Target (PH domain-containing protein, from Spiruromorpha): MEPVHDGTVHVFQGRFFSKWKRFKGAIFEENMTGRARLEIYTSDSQLAALTPSKSILLGECVAIRIVHFRNTINNDNRIIQIQPRNAPVLLIAVENVEEWHYVLCKVAFPDQVISWLLGLFL
Starting binder (66-residue minibinder): DERLARFKRRVESLPLTYFSERNWLIYQKERGGDAEEIEAEIRYLRAYFLFKLRELIEEEEEARRQ

The target sequence may be one domain of a longer protein. Every structure and binding outcome in these notes came from a structure prediction model; nothing was measured at the bench. Mutations are written old residue, position, new residue, and each trial was compared with the best design so far.

The target offered two neighboring surfaces. One was helical, running from Glu98 to Lys106 and from Gln112 to Leu120, with Phe109 in the loop between. The other was made of strands, around Val62 to Ile66 and Gln81 to Pro84. The binder's helix 1 lay across both. In the starting model, its Leu16 sat among the target's Tyr102, Cys105, Lys106, Phe109 and Val113. Its Glu12 formed a salt bridge with the target's Lys106, its Glu21 paired with Arg65, and its Glu30 with Arg85. Binder Trp24 and Tyr27 covered the strands, while Leu50 on helix 2 reached the target's Trp116 and Phe121.

### Trial 1: L16Y + L50M

From what the model said, L16Y + L50M likely diminished binding, so the starting design stayed in place. On helix 1, Leu16 had filled a pocket lined by the target's Tyr102, Cys105, Lys106, Phe109 and Val113; Tyr16 kept all of these but Val113. On helix 2, position 50 exchanged Trp116 and Phe121 for Leu120. Binder Glu12 also lost its salt bridge with the target's Lys106. That lost charge pairing may have contributed, but the two mutations were not separated.

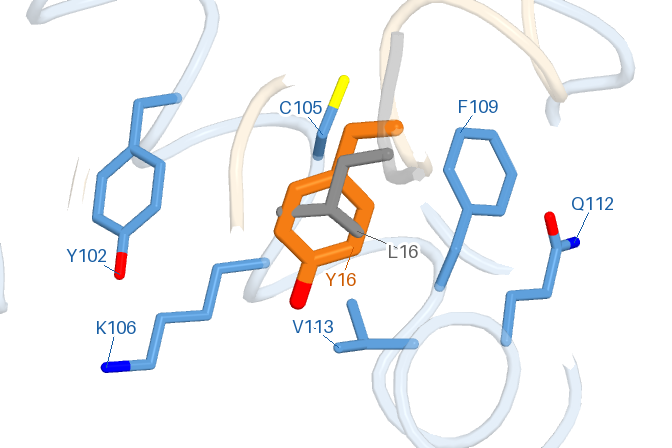
Close-up of L16Y, with the old side chain in gray, the new one in orange and the target's residues, including Tyr102, Cys105, Lys106 and Val113, in blue. Each close-up shows one of several predicted models, with close polar atoms joined by dashes; the text counts only contacts that most of the models share.

### Trial 2: V11L + P15A + S20N

V11L + P15A + S20N left the binder a stronger one by prediction, and all three mutations were carried forward. All sit on helix 1. Val11 had made no steady contact, and Leu11 only grazed the target's Leu117. Ala15 kept Trp116 but exchanged Val113 for Leu117. Asn20 preserved the side-chain H-bond to the backbone of the target's Ile64 and added contact with that residue. Removing a proline from within a helix may have helped, though the gain belongs to the trio.

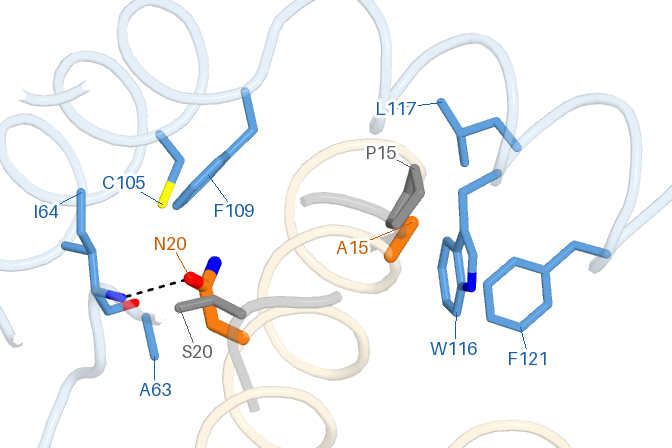
Close-up of S20N and P15A, with the target's Ala63, Ile64, Trp116 and Leu117 among the residues drawn.

### Trial 3: Y18E + L53E

Our model suggested that Y18E + L53E does not affect recognition of the target, and the best design so far was kept. Tyr18 on helix 1 had touched the target's Trp116 and Leu120, and Leu53 on helix 2 had touched Phe121. Neither glutamate held a steady contact. The lost contacts would suggest a penalty, so they do not explain the unchanged prediction.

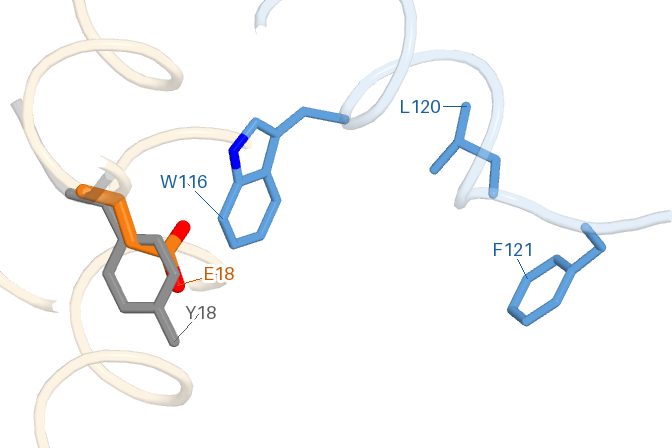
Close-up of Y18E, with the target's Trp116, Leu120 and Phe121.

### Trial 4: R9W + S13N + N20Y

From what the model said, R9W + S13N + N20Y likely diminished binding by a large margin, and none of it was kept. Trp9 still lay against the target's Tyr102, as Arg9 had, and Asn13 met the same residue more fully than Ser13. Tyr20 spread over Val62, Ala63, Ile64, Cys105 and Phe109, but gave up Asn20's H-bond to the backbone of Ile64. The bulk of Tyr20 and the loss of that H-bond may have outweighed its wider contact, although three mutations changed together.

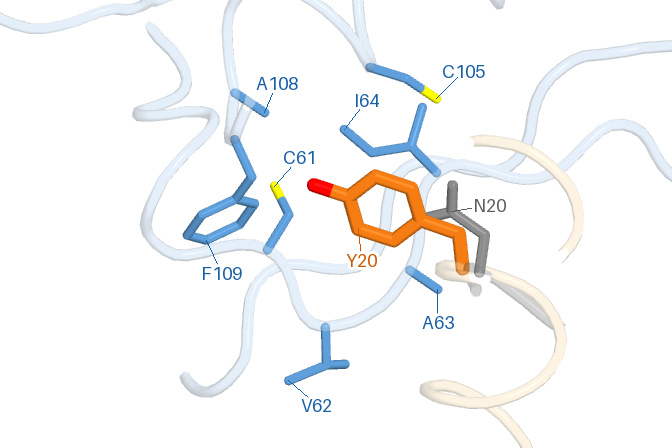
Close-up of N20Y, with the target's Val62, Ala63, Ile64, Cys105 and Phe109 among the residues drawn.

### Trial 5: L16F + L53T

L16F + L53T left the binder a stronger one in the model, and both mutations were carried forward. Phe16 kept Leu16's contacts with the target's Tyr102, Cys105, Lys106 and Val113, and added Gln112. On helix 2, Thr53 replaced Leu53's contact with Phe121 by an H-bond to Trp116 and contact with Leu120. The larger aromatic side chain at 16 and the new H-bond at 53 are both plausible contributors; the trial could not divide the gain between them.

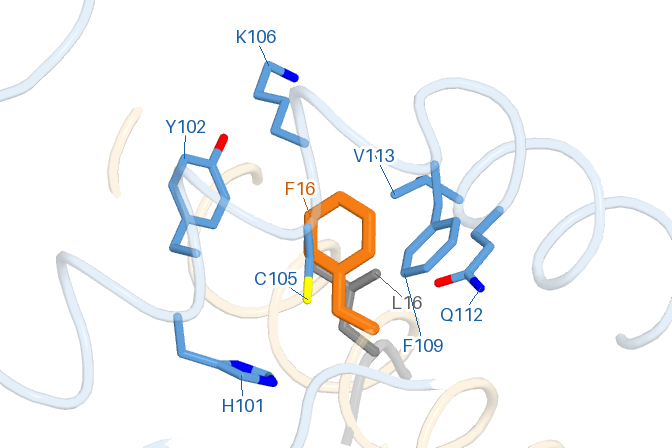
Close-up of L16F, with the target's Tyr102, Cys105, Lys106, Gln112 and Val113 among the residues drawn.

### Trial 6: T17H + W24Y + Y27W

Our model suggested that T17H + W24Y + Y27W does not affect recognition of the target; the best design so far stood. His17 gained contact with the target's Ile66 and His101 and an H-bond to Glu98. Tyr24 held Arg65 and reached Ala63, but left Gln81 and Gln83. Trp27 stayed on Val62 and Gln83, as Tyr27 had. Keeping aromatic rings at 24 and 27 may explain why so little changed.

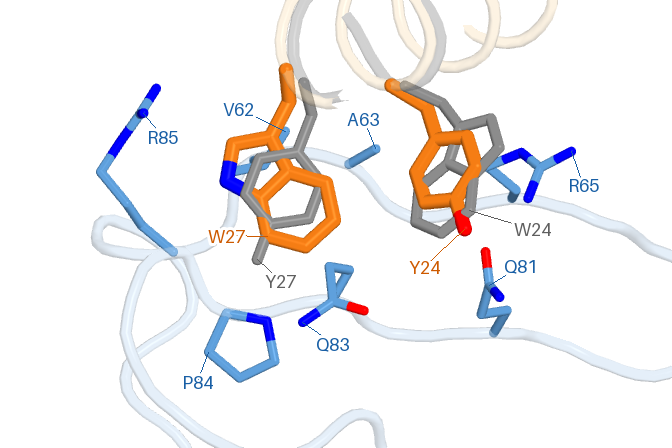
Close-up of W24Y and Y27W, with the target's Val62, Ala63, Arg65, Gln81 and Gln83 among the residues drawn.

### Trial 7: W24Y + E62A

From what the model said, W24Y + E62A likely had no effect on binding, and neither mutation was kept. Tyr24 stayed against the target's Arg65 and Gln81, exchanging Gln83 for Ala63. Position 62 on helix 2 had no steady target contact before or after. The smaller ring at 24 seemingly covered enough of the same strand surface.

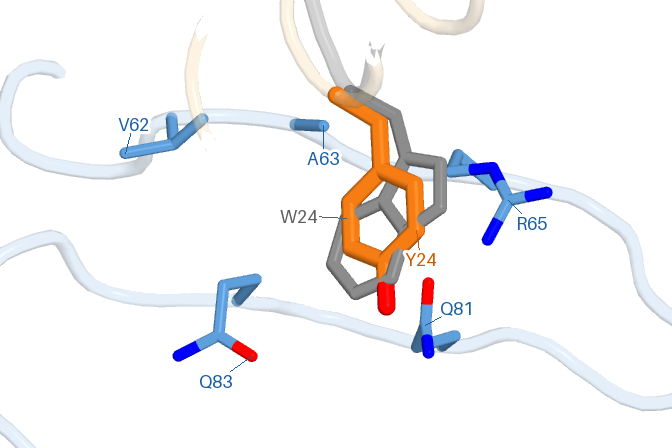
Close-up of W24Y, with the target's Val62, Ala63, Arg65, Gln81 and Gln83.

### Trial 8: R3L + W24Y

R3L + W24Y left the binder an equally good one by prediction, so the best design so far was unchanged. Position 3, early in helix 1, lacked steady target contact with either residue. Tyr24 touched the target's Ala63 and Arg65, without the Gln81 and Gln83 contacts of Trp24. Those two glutamine contacts therefore appeared dispensable in this pairing.

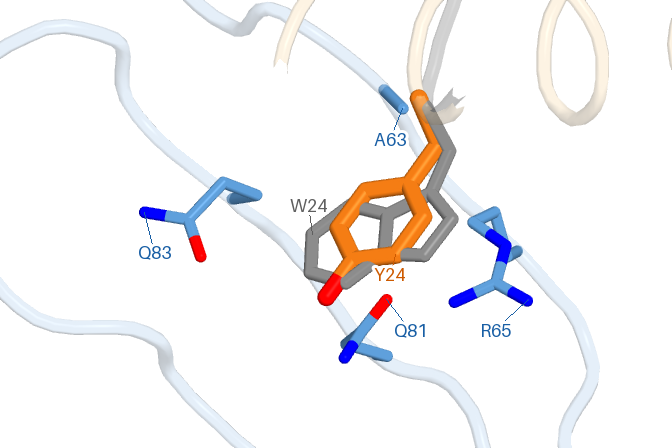
Close-up of W24Y beside the target's Ala63, Arg65, Gln81 and Gln83.

### Trial 9: N20S + L50E

Our model suggested that N20S + L50E does not affect recognition of the target, and the pair was set aside. Ser20 lost Asn20's H-bond to the target's Gln112 but kept the one to the backbone of Ile64 and made another to His101. Glu50 still lay near Trp116 and Leu120. The preserved H-bond to Ile64 may be why the smaller polar residue sufficed.

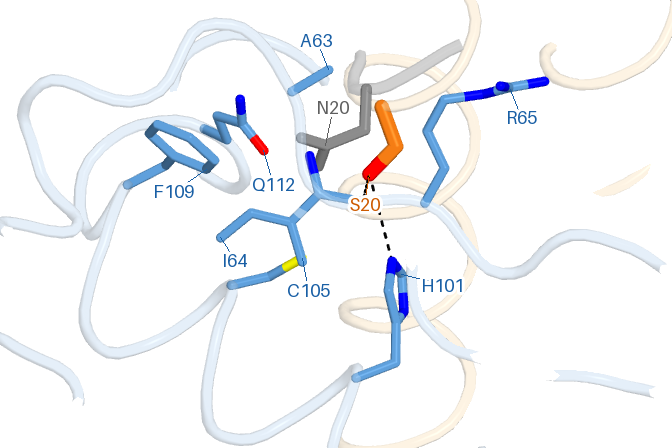
Close-up of N20S, with the target's Ile64, Arg65, His101 and Gln112 among the residues drawn.

### Trial 10: A15G + F19L

From what the model said, A15G + F19L likely diminished binding by a large margin, and the best design so far was retained. Ala15 had rested on the target's Val113 and Trp116, and Phe19 on Gln112, Ser115 and Trp116. The new complex was not placed confidently enough to read its contacts. Glycine weakens helices and leucine lacks an aromatic ring, so either change could have contributed.

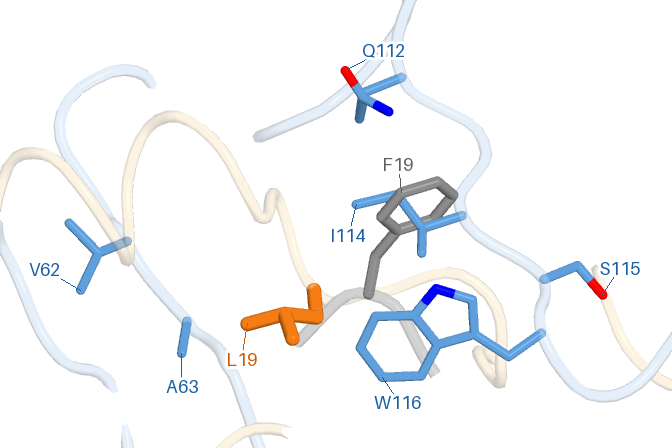
Close-up of F19L, with the target's Gln112, Ser115 and Trp116 among the residues drawn.

### Trial 11: E12M + F16T + N20W

E12M + F16T + N20W left the binder a far weaker one in the model, and nothing was carried forward. Glu12 had paired with the target's Lys106 and H-bonded to Tyr102; Phe16 had filled the pocket around Cys105; Asn20 had H-bonded to Gln112 and the backbone of Ile64. No reliable placement emerged for the new side chains. Methionine cannot replace Glu12's charge, which may be part of the cause, but the blame cannot be divided.

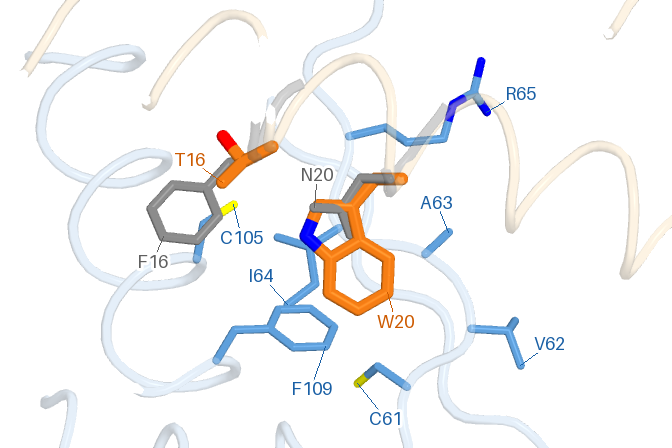
Close-up of N20W and F16T, with the target's Ala63, Ile64, Cys105 and Phe109 among the residues drawn.

### Trial 12: R9H + L50V

Our model suggested that R9H + L50V does not affect recognition of the target, so the best design so far remained. His9 kept Arg9's contact with the target's Tyr102, and Val50 kept Leu50's contacts with Trp116 and Leu120. Binder Phe19 lost Ser115 and Trp116, yet the prediction held. The conserved contacts at both mutated positions may account for that.

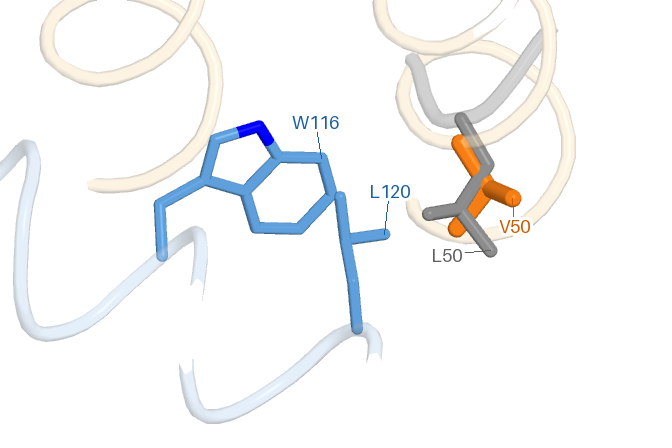
Close-up of L50V, with the target's Trp116 and Leu120.

### Trial 13: F16Y + L50E

From what the model said, F16Y + L50E likely had no effect on binding, and the pair was not adopted. Tyr16 touched the same target residues as Phe16: Tyr102, Cys105, Lys106, Gln112 and Val113. Glu50 again stayed near Trp116 and Leu120. The shared aromatic ring at 16 probably preserved the fit.

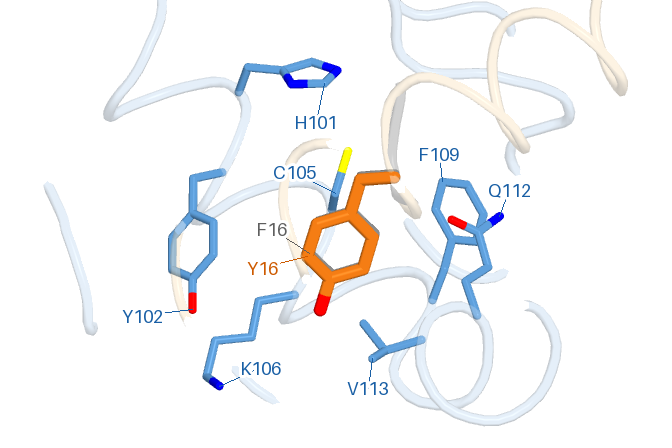
Close-up of F16Y, with the target's Tyr102, Cys105, Lys106, Gln112 and Val113 among the residues drawn.

### Trial 14: R9N + L50S

R9N + L50S left the binder an equally good one by prediction, and the best design so far carried on unchanged. Asn9 made only marginal contact with the target's Tyr102, and Ser50 did little more with Trp116 and Leu120. Elsewhere, binder Asn23 and Arg54 gained H-bonds to the backbones of Val62 and Leu120. Those may have offset the thinner contacts.

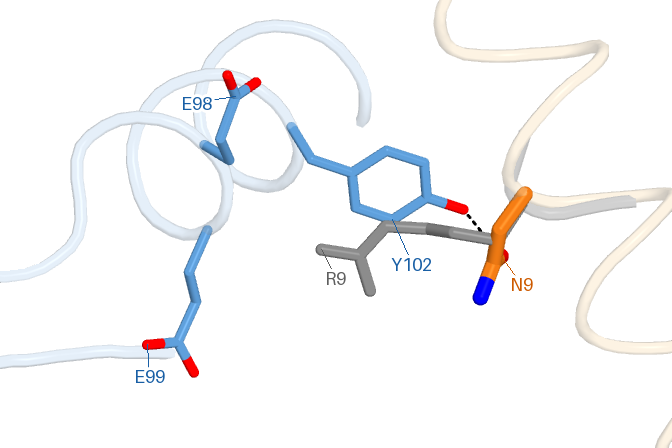
Close-up of R9N, with the target's Glu98, Glu99 and Tyr102.

### Trial 15: S13T + Y27W + A35P

Our model suggested that S13T + Y27W + A35P does not affect recognition of the target; none was kept. Thr13, like Ser13, only brushed the target's Tyr102. Trp27 held Tyr27's contacts with Val62 and Gln83, and position 35 on helix 2 had no steady contact either way. The interface was essentially conserved, consistent with the flat result.

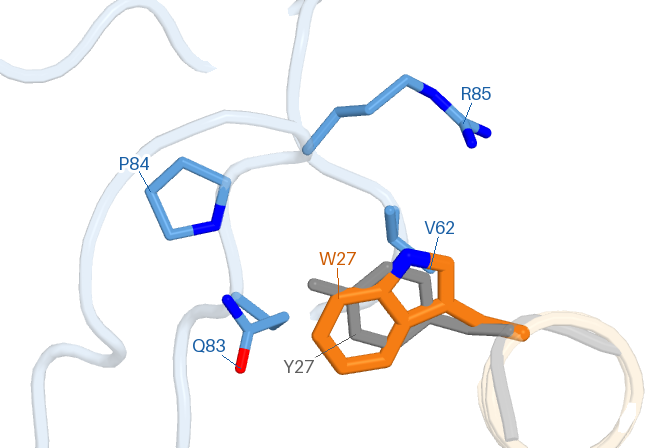
Close-up of Y27W, with the target's Val62, Gln83, Pro84 and Arg85.

### Trial 16: T17H + Y27F

From what the model said, T17H + Y27F likely had no effect on binding, and the best design so far was kept. His17 gained the target's Ile66 and a firmer contact with His101. Phe27 held Val62 and Gln83 without Tyr27's hydroxyl, which therefore seemed unnecessary here. Binder Thr53 lost its H-bond to Trp116, with no predicted net cost.

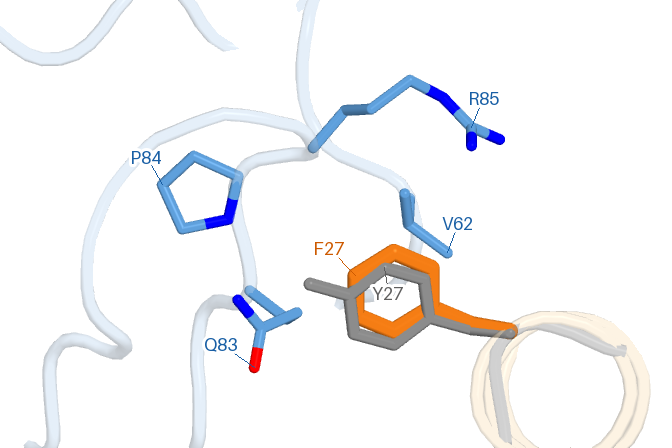
Close-up of Y27F, with the target's Val62, Gln83, Pro84 and Arg85.

### Trial 17: L11Y + Y27I

L11Y + Y27I left the binder an equally good one in the model, and neither mutation was carried forward. Tyr11 extended Leu11's contact with the target's Leu117 to Val113, Trp116 and Leu120, and added an H-bond to the backbone of Leu117. Ile27 kept Val62 but lost Gln83, and binder Glu30 lost its salt bridge with Arg85. Gains at one end may have balanced losses at the other.

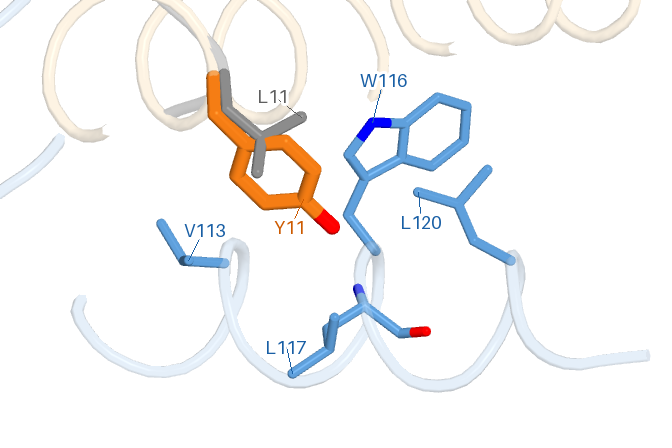
Close-up of L11Y, with the target's Val113, Trp116, Leu117 and Leu120.

### Trial 18: T17H + W24Y + L50D

Our model suggested that T17H + W24Y + L50D does not affect recognition of the target, and the trio was dropped. His17 again met the target's Ile66 and His101, and Tyr24 held Ala63, Arg65 and Gln81. Asp50 kept only a faint contact with Trp116 and none with Leu120. Binder Arg46 moved onto Trp116, which may have compensated.

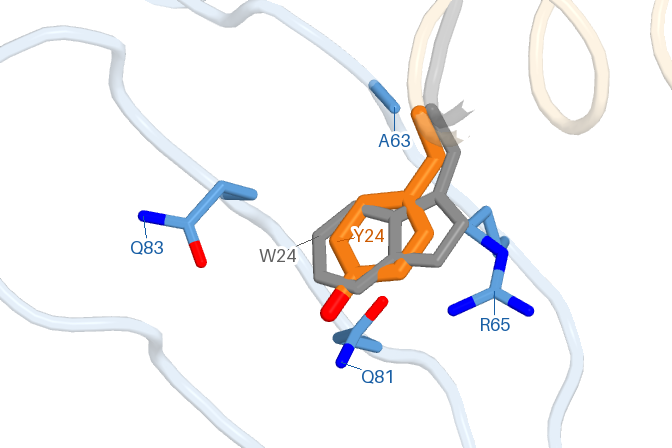
Close-up of W24Y, showing the target's Ala63, Arg65, Gln81 and Gln83.

### Trial 19: F16L + N20S

From what the model said, F16L + N20S likely had no effect on binding, and the best design so far was not replaced. Leu16 exchanged Phe16's contact with the target's Gln112 for Phe109 and kept the rest of the pocket. Ser20 kept the H-bond to the backbone of Ile64 but lost the one to Gln112. Leucine's hydrophobic bulk seemingly served the pocket about as well.

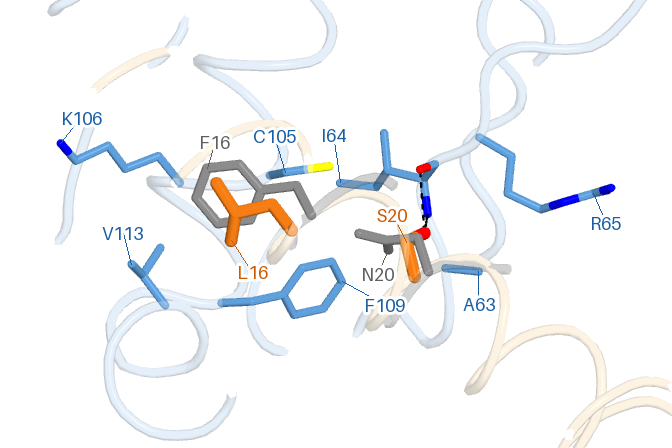
Close-up of F16L and N20S, with the target's Ile64, Cys105, Lys106, Phe109 and Val113 among the residues drawn.

### The final design

The overall best was the design reached in Trial 5, carrying V11L + P15A + L16F + S20N + L53T. It was predicted to be a far stronger binder than the start, with a confidently modelled interface.

Final binder: DERLARFKRRLESLAFTYFNERNWLIYQKERGGDAEEIEAEIRYLRAYFLFKTRELIEEEEEARRQ

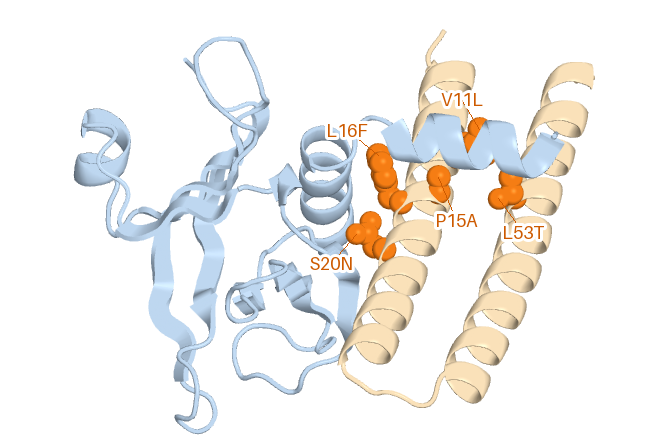
The whole final complex, with the target in pale blue, the binder in pale orange and the side chains that differ from the start as orange spheres.

### What this target wants from a binder

The predictions favor a helix that joins the target's helical surface to its strands. At position 16, a large hydrophobic side chain suits the pocket around Tyr102, Cys105 and Val113. Phe arrived with a gain, but Leu and Tyr later matched it in combinations, so Phe is not proven superior. At 20, a small polar residue that H-bonds to the backbone of Ile64 is favored; Asn and Ser both served, while Tyr and Trp appeared only in much weaker combinations.

Glu12 is best kept for its pairing with Lys106, and Ala15 and Phe19 for their contacts around Trp116. Their replacements appeared only in combinations that failed badly, so the evidence is suggestive. Position 24 accepted Trp or Tyr against Arg65, and position 27 accepted Tyr, Trp, Phe or even Ile against Val62. Glu21 and Glu30, facing Arg65 and Arg85, were never mutated, but their charges fit.

Positions 9 and 50 tolerated varied side chains, with doubt over Trp9 and Met50, which appeared only in weaker combinations. Thr53 offers an H-bond to Trp116, though its own benefit was never isolated. The predictions advise against bulky aromatics at 20, and against giving up the charge at 12, the hydrophobic bulk at 16 or the aromatic ring at 19 without testing each change alone.